# Designing a nanobody against ribosomal protein bS6

A tryptophan, flanked by glutamates, arginines and leucines, marks the binding site on our target, small ribosomal subunit protein bS6 from the Microgenomates group. All structures and outcomes here are computed, with each design judged at its predicted interface, and none is measured.

Target: MINTFPFVMIITMRSYELTLILNAGLDKSSQEKVLTKIKKIIDDSGGKMGKVEEWGKRQLSYPIKKQKEGVYLLLTLELEGKEAKKIEEKLKLEESVLRHLLIRKE

Starting nanobody: EVQLVESGGGQVETGGSLRLSCQASGSIRSIPLLAWFRQRPGKEREFVATIFGSDGFKTYGSSVKGRFTISRDNAKSTVYLQMNSLKPEDTAVYYCYALTRLGRSWGQGTQVTVSS

The two are predicted to dock like this:
């Protein structure tokens, strides 16, 4: 590949929105522990976890992992695009995460 | 950026019903998350309901559970909020919201006033 200079000069960090629904039984302390674990997952991927918005407890239209309620969090992330799928797979392994939605912002 | 325009607000008596509509400027079929928020007088904007695009999974605020229903009509590019058993506490400006690959989009809001 002869024309690699332009692509080598571009390190593409992308902005993402991550919606999390966490186990409804988490108190504030436990929620912070889960966020710390998620931050570590993001940091280990070379990304950055940004603002966290708490949208509070919600009733689910159907149970997930036997939970009828969940706690809604919105996070901003900066990630290399190739890491997004890996992060989603790690989030699926987290018992406290009932559901996630990771969206790349343009 | 998707454009969102709410309609259907107005004044209604306690116990009444309203249906809010949110018209999107383009297809909503691929929008991952659509929602309604509201801002009560003197309060911060708060979550009301969501609907996920992938499987139609829905969530509701605890204060509206059993009374409000979010839905979508992809053919009309429209999101609805059916509001039943309205209470004075539901008085607010209601905002349509979309989380898309182009970013977050908000509508301008529609006023709902529930009289005693």
């Amino acid at each position: 590949m002869i024309n690699t200079f332009p692509f080598v000069m571009i390190i593409t960090m992308r902005s993402y929105e991550l919606t999390l629904i966490l186990n409804a039984g988490l108190d504030k302390s436990s929620q912070e522990k889960v966020l710390t674990k998620i931050k570590k997952i993001i940091d280990d991927s070379g990304g950055k976890m940004g603002k966290v918005e708490e949208w509070g407890k919600r009733q689910l239209s159907y149970p997930i992992k036997k939970q009828k309620e969940g706690v809604y969090l919105l996070l901003t992330l900066e990630l290399e695009g190739k890491e997004a799928k890996k992060i989603e797979e790690k989030l699926k392994l987290e018992e406290s995460v009932l559901r996630h939605l990771l969206i790349r912002k343009e | 950026e998707v454009q969102l325009v709410e309609s259907g607000g107005g004044q209604v008596e306690t116990g009444g019903s309203l249906r809010l509509s949110c018209q999107a400027s383009g297809s909503i079929r691929s929008i991952p998350l659509l929602a309604w928020f509201r801002q009560r007088p003197g309060k911060e904007r708060e979550f009301v309901a969501t609907i996920f695009g992938s499987d139609g999974f829905k969530t509701y605020g605890s204060s509206v559970k059993g009374r409000f229903t979010i839905s979508r009509d992809n053919a009309k590019s429209t999101v609805y909020l059916q509001m039943n058993s309205l209470k004075p506490e539901d008085t607010a400006v209601y905002y349509c919201y979309a989380l898309t690959r182009l970013g977050r989009s908000w509508g301008q809001g529609t006023q709902v006033t529930v009289s005693s």

Numbering is sequential along each chain, rather than following an antibody scheme. Mutations are always in the binder, whose F37 and Y97 start against that tryptophan, target W55.

## 1. L102E

What does an acid do at this CDR3 position?

Prediction: Binding is essentially unchanged, so the starting design stays. Binder L102 rests against target E106. Glutamate could repel that residue, but its placement is uncertain.

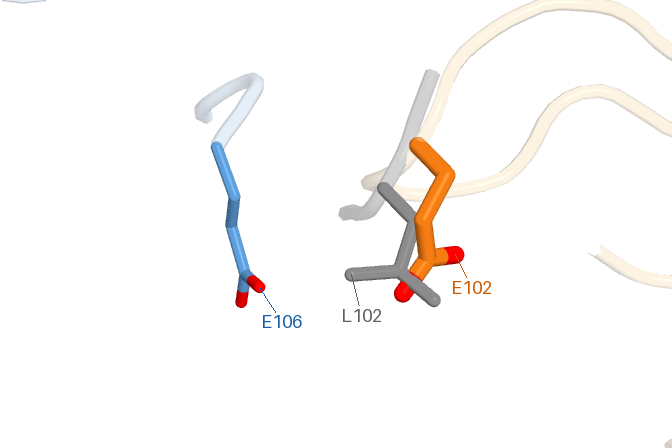
L102E near target E106, with old side chains gray, new ones orange and target residues blue. Only one of the repeated predictions is pictured each time, with dashes for its possible hydrogen bonds; the text counts only contacts that most of the models share.

## 2. L102V+R104H

How does CDR3 respond to shorter side chains?

Prediction: The modelled interaction gets weaker, and the candidate is dropped. Binder R104 forms salt bridges with target E17 and E53, which a shorter, mostly neutral histidine would struggle to keep. Neither new residue is placed reliably, so the cause is uncertain.

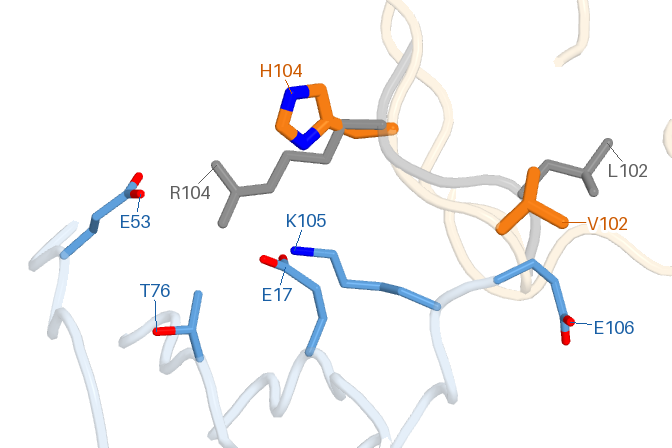
L102V+R104H laid onto the earlier pose, with target E17, E53 and E106.

## 3. L33V

What happens when this CDR1 leucine shrinks?

Prediction: The calculation shows no real preference, and leucine stays. Packing against target L101 becomes a light touch on L101 and Y72. Binder R101 gains a salt bridge to target E106 while binder R104 loses packing on E17, changes that may offset each other.

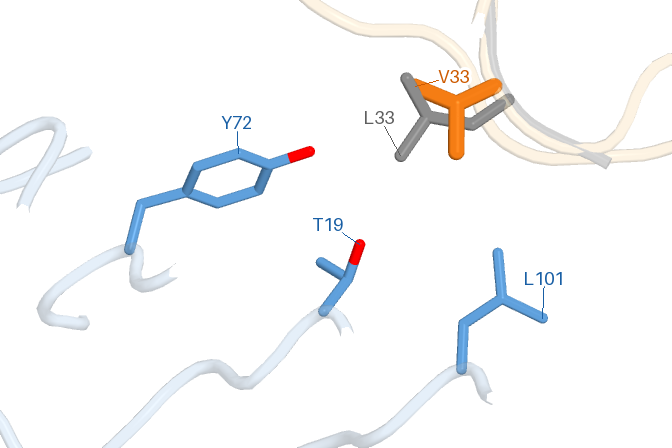
L33V with target T19, Y72 and L101.

## 4. F52W+T100S

What follows from a larger CDR2 ring and a smaller CDR3 residue?

Prediction: The modelled interface improves, making this the best design so far. Binder F52 lies against target R99 and L101. Tryptophan also covers T19, I21, Y72 and H100, and hydrogen-bonds to Y72, although binder L33 loses its packing. Position 100 only grazes target I103 either way. The broader ring is the likelier contributor, but it is not tested alone.

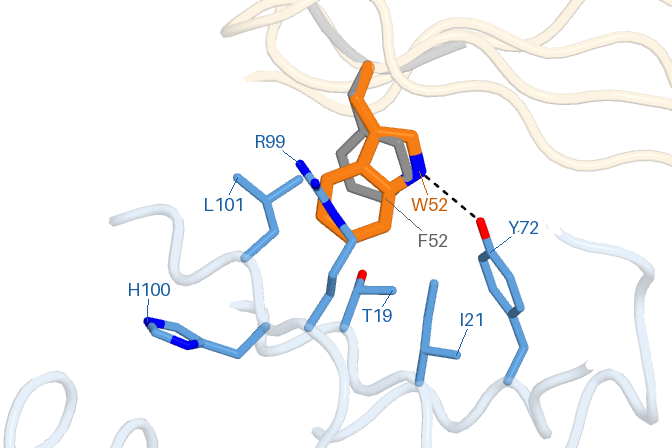
F52W with target T19, I21, Y72, R99, H100 and L101.

## 5. P32T+D55L

How do a polar residue in CDR1 and a nonpolar one in CDR2 fare?

Prediction: They greatly destabilize the complex and are discarded. Binder P32 packs against target L101 and I103, and binder D55 pairs with target R99. Leucine cannot form that salt bridge, and threonine may loosen the loop, though no reliable pose confirms either idea.

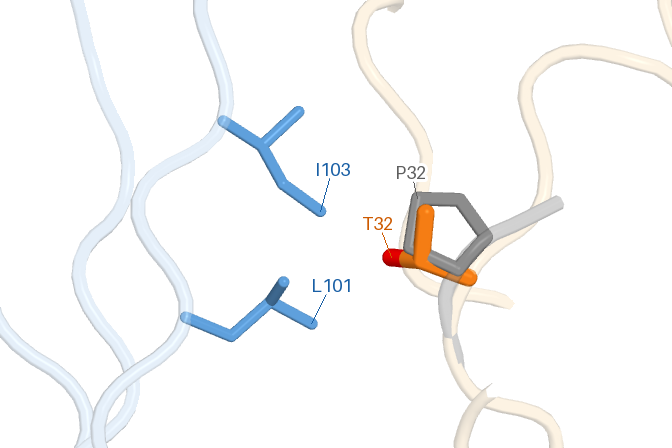
P32T with target L101 and I103.

## 6. D55E+R104K

Is keeping each charge enough?

Prediction: The calculation disfavors this pair, so it is set aside. Binder D55 pairs with target R99, and binder R104 with E17 and E53. Reach and shape may matter alongside charge, but the new positions are uncertain.

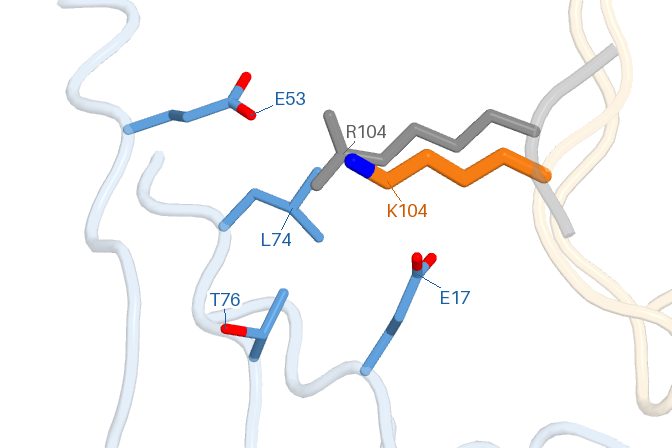
R104K with target E17, E53, L74 and T76.

## 7. L99H

What does a polar ring do in place of this CDR3 leucine?

Prediction: It boosts binding and joins the best design so far. Histidine keeps leucine's packing against target E17 and I103 and adds a hydrogen bond to E17. Giving that carboxylate a partner plausibly outweighs contacts lost elsewhere, including binder W52's with target T19.

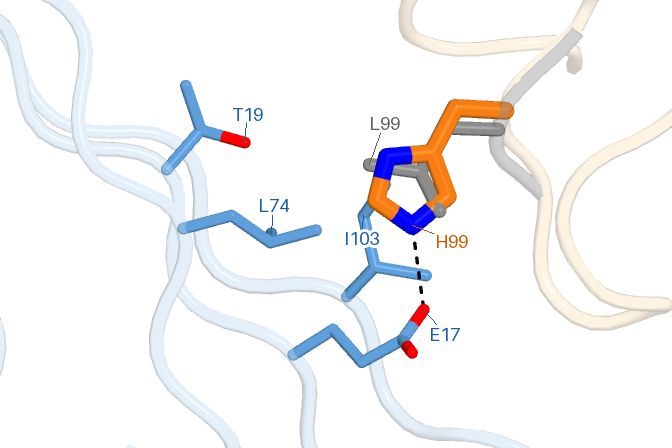
L99H with target E17, T19, L74 and I103.

## 8. T59I

What if this CDR2 threonine becomes isoleucine?

Prediction: The modelled interface deteriorates sharply, so threonine stays. Binder T59 touches target L60 and hydrogen-bonds to Y72. Isoleucine contacts I21, R58 and L60, but both it and binder W52 lack the earlier bonds to Y72. Its bulk may disturb a close fit.

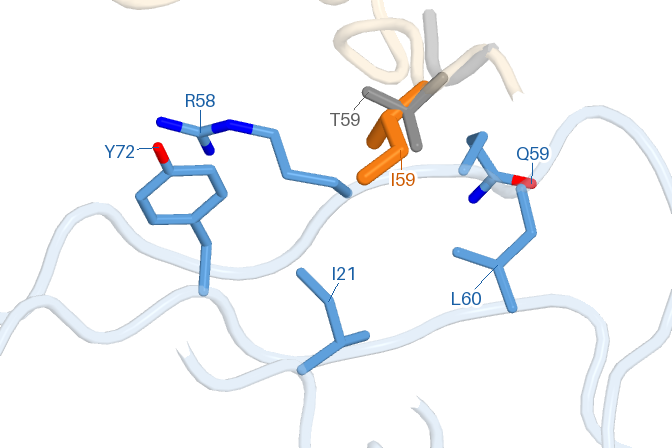
T59I with target I21, R58, L60 and Y72.

## 9. K58S+R101S

What comes of replacing two basic residues with serine?

Prediction: The complex is stabilized, and both mutations enter the best design so far. Binder position 58 keeps its hydrogen bonds to target S61. Binder S101 trades a salt bridge with target E106 for a hydrogen bond and retains the backbone pairing. Removing the arginine near target R104 may relieve repulsion. Binder F57 and T59 also gain packing, so credit cannot be assigned to either mutation.

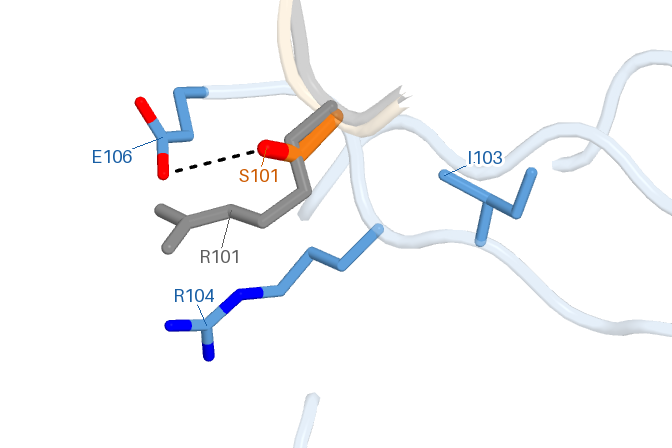
R101S with target I103, R104 and E106.

## 10. L33F+S100P

How are a larger ring in CDR1 and a proline in CDR3 received?

Prediction: Binding is greatly diminished, and neither is kept. Binder L33 rests on target L101, while S100 skims I103. Crowding or backbone strain could be responsible, but the candidate has no trustworthy pose.

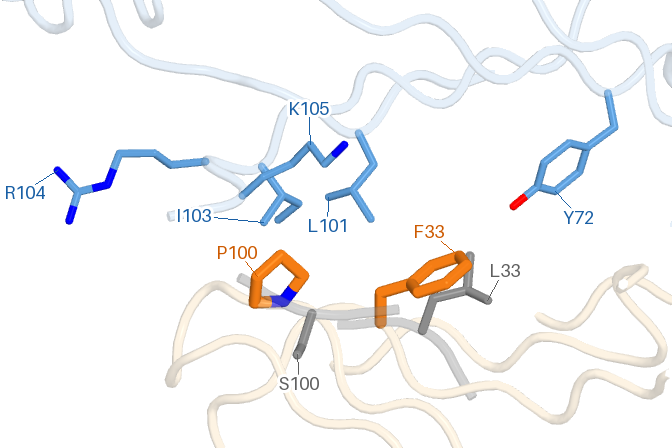
L33F+S100P with target Y72, L101 and I103.

## 11. P32R+L102Y

What do larger residues at these loop positions bring?

Prediction: The modelled interaction weakens, so the pair is dropped. Binder R32 keeps proline's contacts with target L101 and I103 and hydrogen-bonds to the backbone of target L102. Binder Y102 packs more fully against target E106, but binder S101 loses a hydrogen bond there, a possible cost.

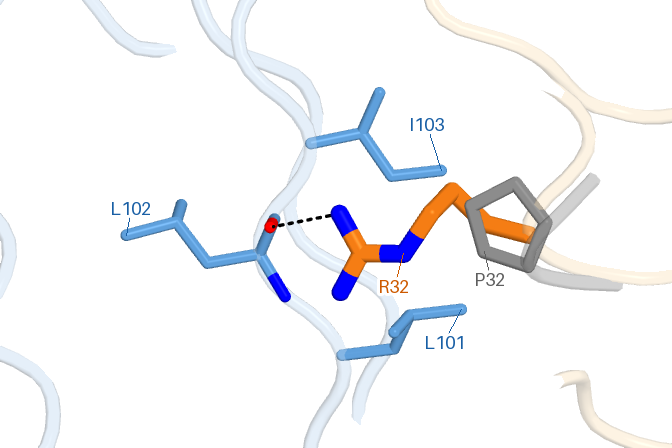
P32R with target L101, L102 and I103.

## 12. D55E+T59L

What happens when both CDR2 side chains lengthen?

Prediction: This candidate is strongly disfavored and discarded. Binder E55 only brushes target R99, losing the salt bridge. Binder L59 adds target I21 and Y72 to threonine's contacts with R58 and L60, while binder Y97 leaves target W55. The extra packing apparently cannot repay these losses.

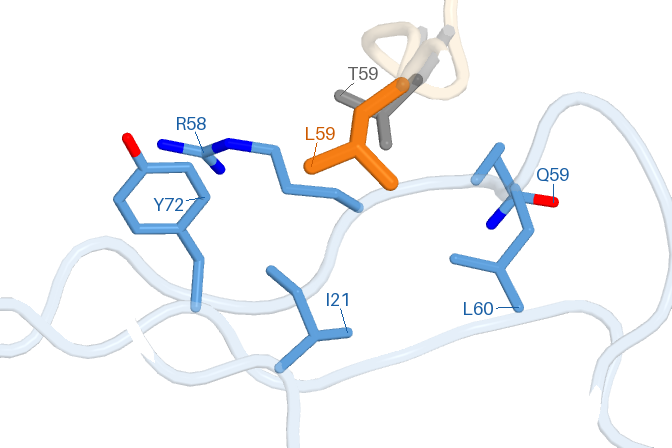
T59L with target I21, R58, L60 and Y72.

## 13. S58Q+R104Q

How does glutamine serve at these positions?

Prediction: The complex is heavily destabilized, and neither mutation stays. Binder Q58 preserves the bonds to target S61. Binder Q104 loses the salt bridges to target E17 and E53 and makes only glancing contacts, so the missing charge is the likelier cause.

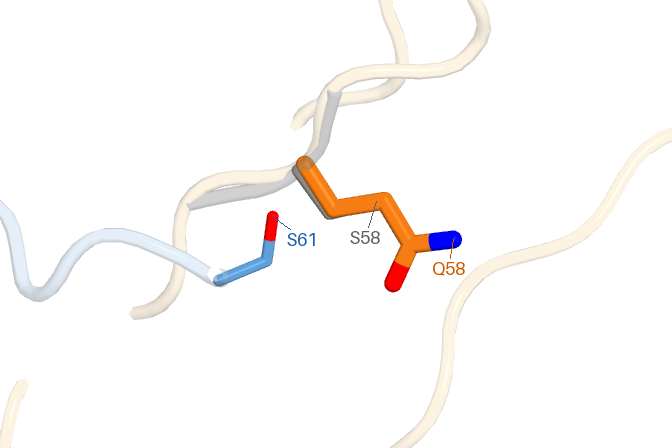
S58Q with target S61.

## 14. H99Y

What does a larger hydrogen-bonding ring do in CDR3?

Prediction: The modelled interface deteriorates badly, so histidine stays. Tyrosine likewise hydrogen-bonds to target E17 and packs against E17, L74 and I103. However, binder Y97 loses target W55, and binder S62 loses target Q59. The bigger ring may shift the nanobody's seating.

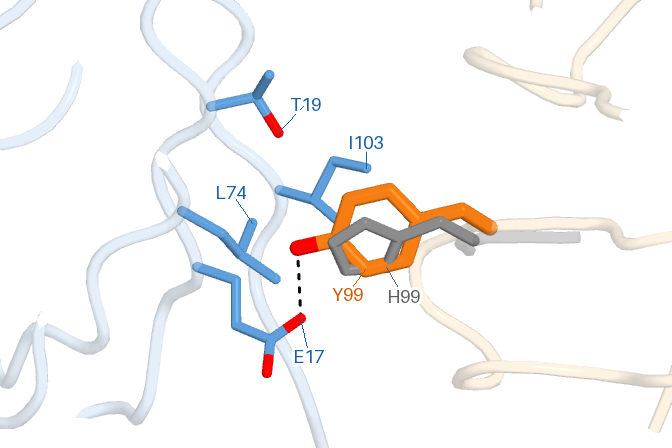
H99Y with target E17, T19, L74 and I103.

## 15. L102Y

What does this tyrosine do alone?

Prediction: It diminishes binding and is not kept. Leucine's light touch on target E106 gives way to no lasting contact. As in candidate 11, binder S101 loses a hydrogen bond to E106, suggesting that tyrosine unsettles its neighbor.

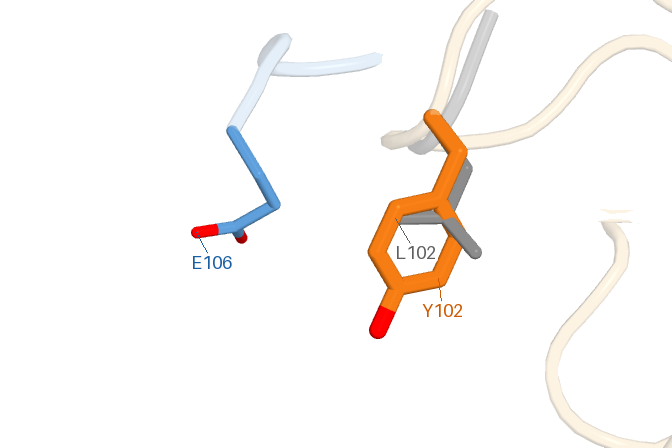
L102Y near target E106.

## 16. D55S+T59S

How do two serines fare in CDR2?

Prediction: The modelled interaction gets much weaker, and both are rejected. Binder S55 replaces the salt bridge to target R99 with a hydrogen bond. Binder S59 keeps target L60 and hydrogen-bonds to Y72, but loses R58. Either the lost charge or the lost packing could be responsible.

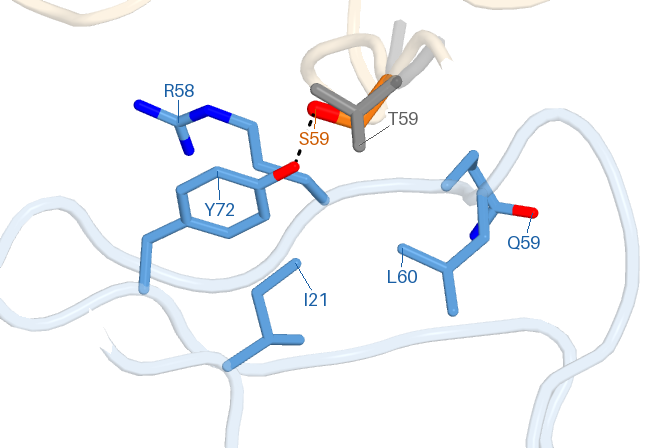
T59S with target I21, R58, L60 and Y72.

## 17. P32R

What does this arginine do alone?

Prediction: The calculation strongly disfavors it, so proline stays. Both residues pack against target L101 and I103, so the contacts do not explain the drop. Proline's rigidity may help shape CDR1.

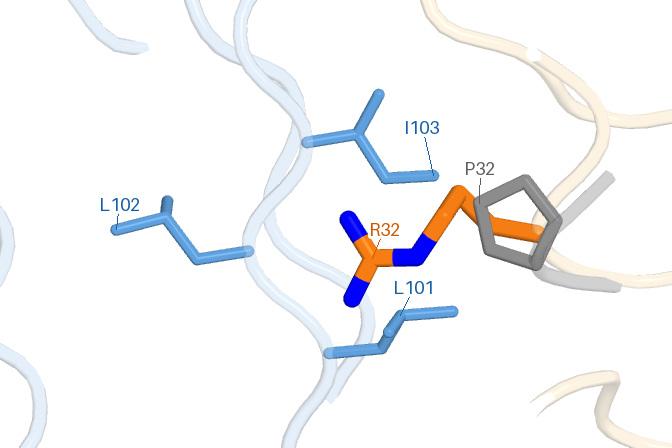
P32R with target L101, L102 and I103.

## What this target wants

Candidate 9 is the best overall, carrying F52W+K58S+L99H+T100S+R101S. It has a confidently modelled interface and is predicted to bind far better than the start.

Final nanobody: EVQLVESGGGQVETGGSLRLSCQASGSIRSIPLLAWFRQRPGKEREFVATIWGSDGFSTYGSSVKGRFTISRDNAKSTVYLQMNSLKPEDTAVYYCYAHSSLGRSWGQGTQVTVSS

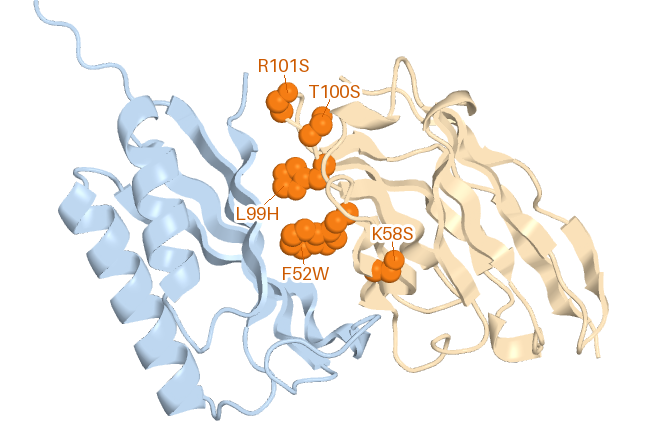
The final complex, with the target pale blue, the binder pale orange and the changed side chains as orange spheres.

The predictions favor broad aromatic cover from binder W52 and F57 around target I21 and R99, with binder P32 and L33 against target L101. They favor designs that keep binder F37 and Y97 on target W55.

For charged partners, the preferred arrangement is binder D55 opposite target R99, binder R104 opposite E17 and E53, and a histidine at binder 99 bonding to E17. Binder positions 58, 60 and 101 pair through their backbones with target S61, Q59 and E106. Serine suits 58 and 101, though it is tested only at both together.

The calculations argue against replacing binder P32, D55, T59 or R104, although the evidence for D55 and R104 comes only from paired mutations. They also disfavor tyrosine at binder 99 or 102, and the L33F+S100P combination.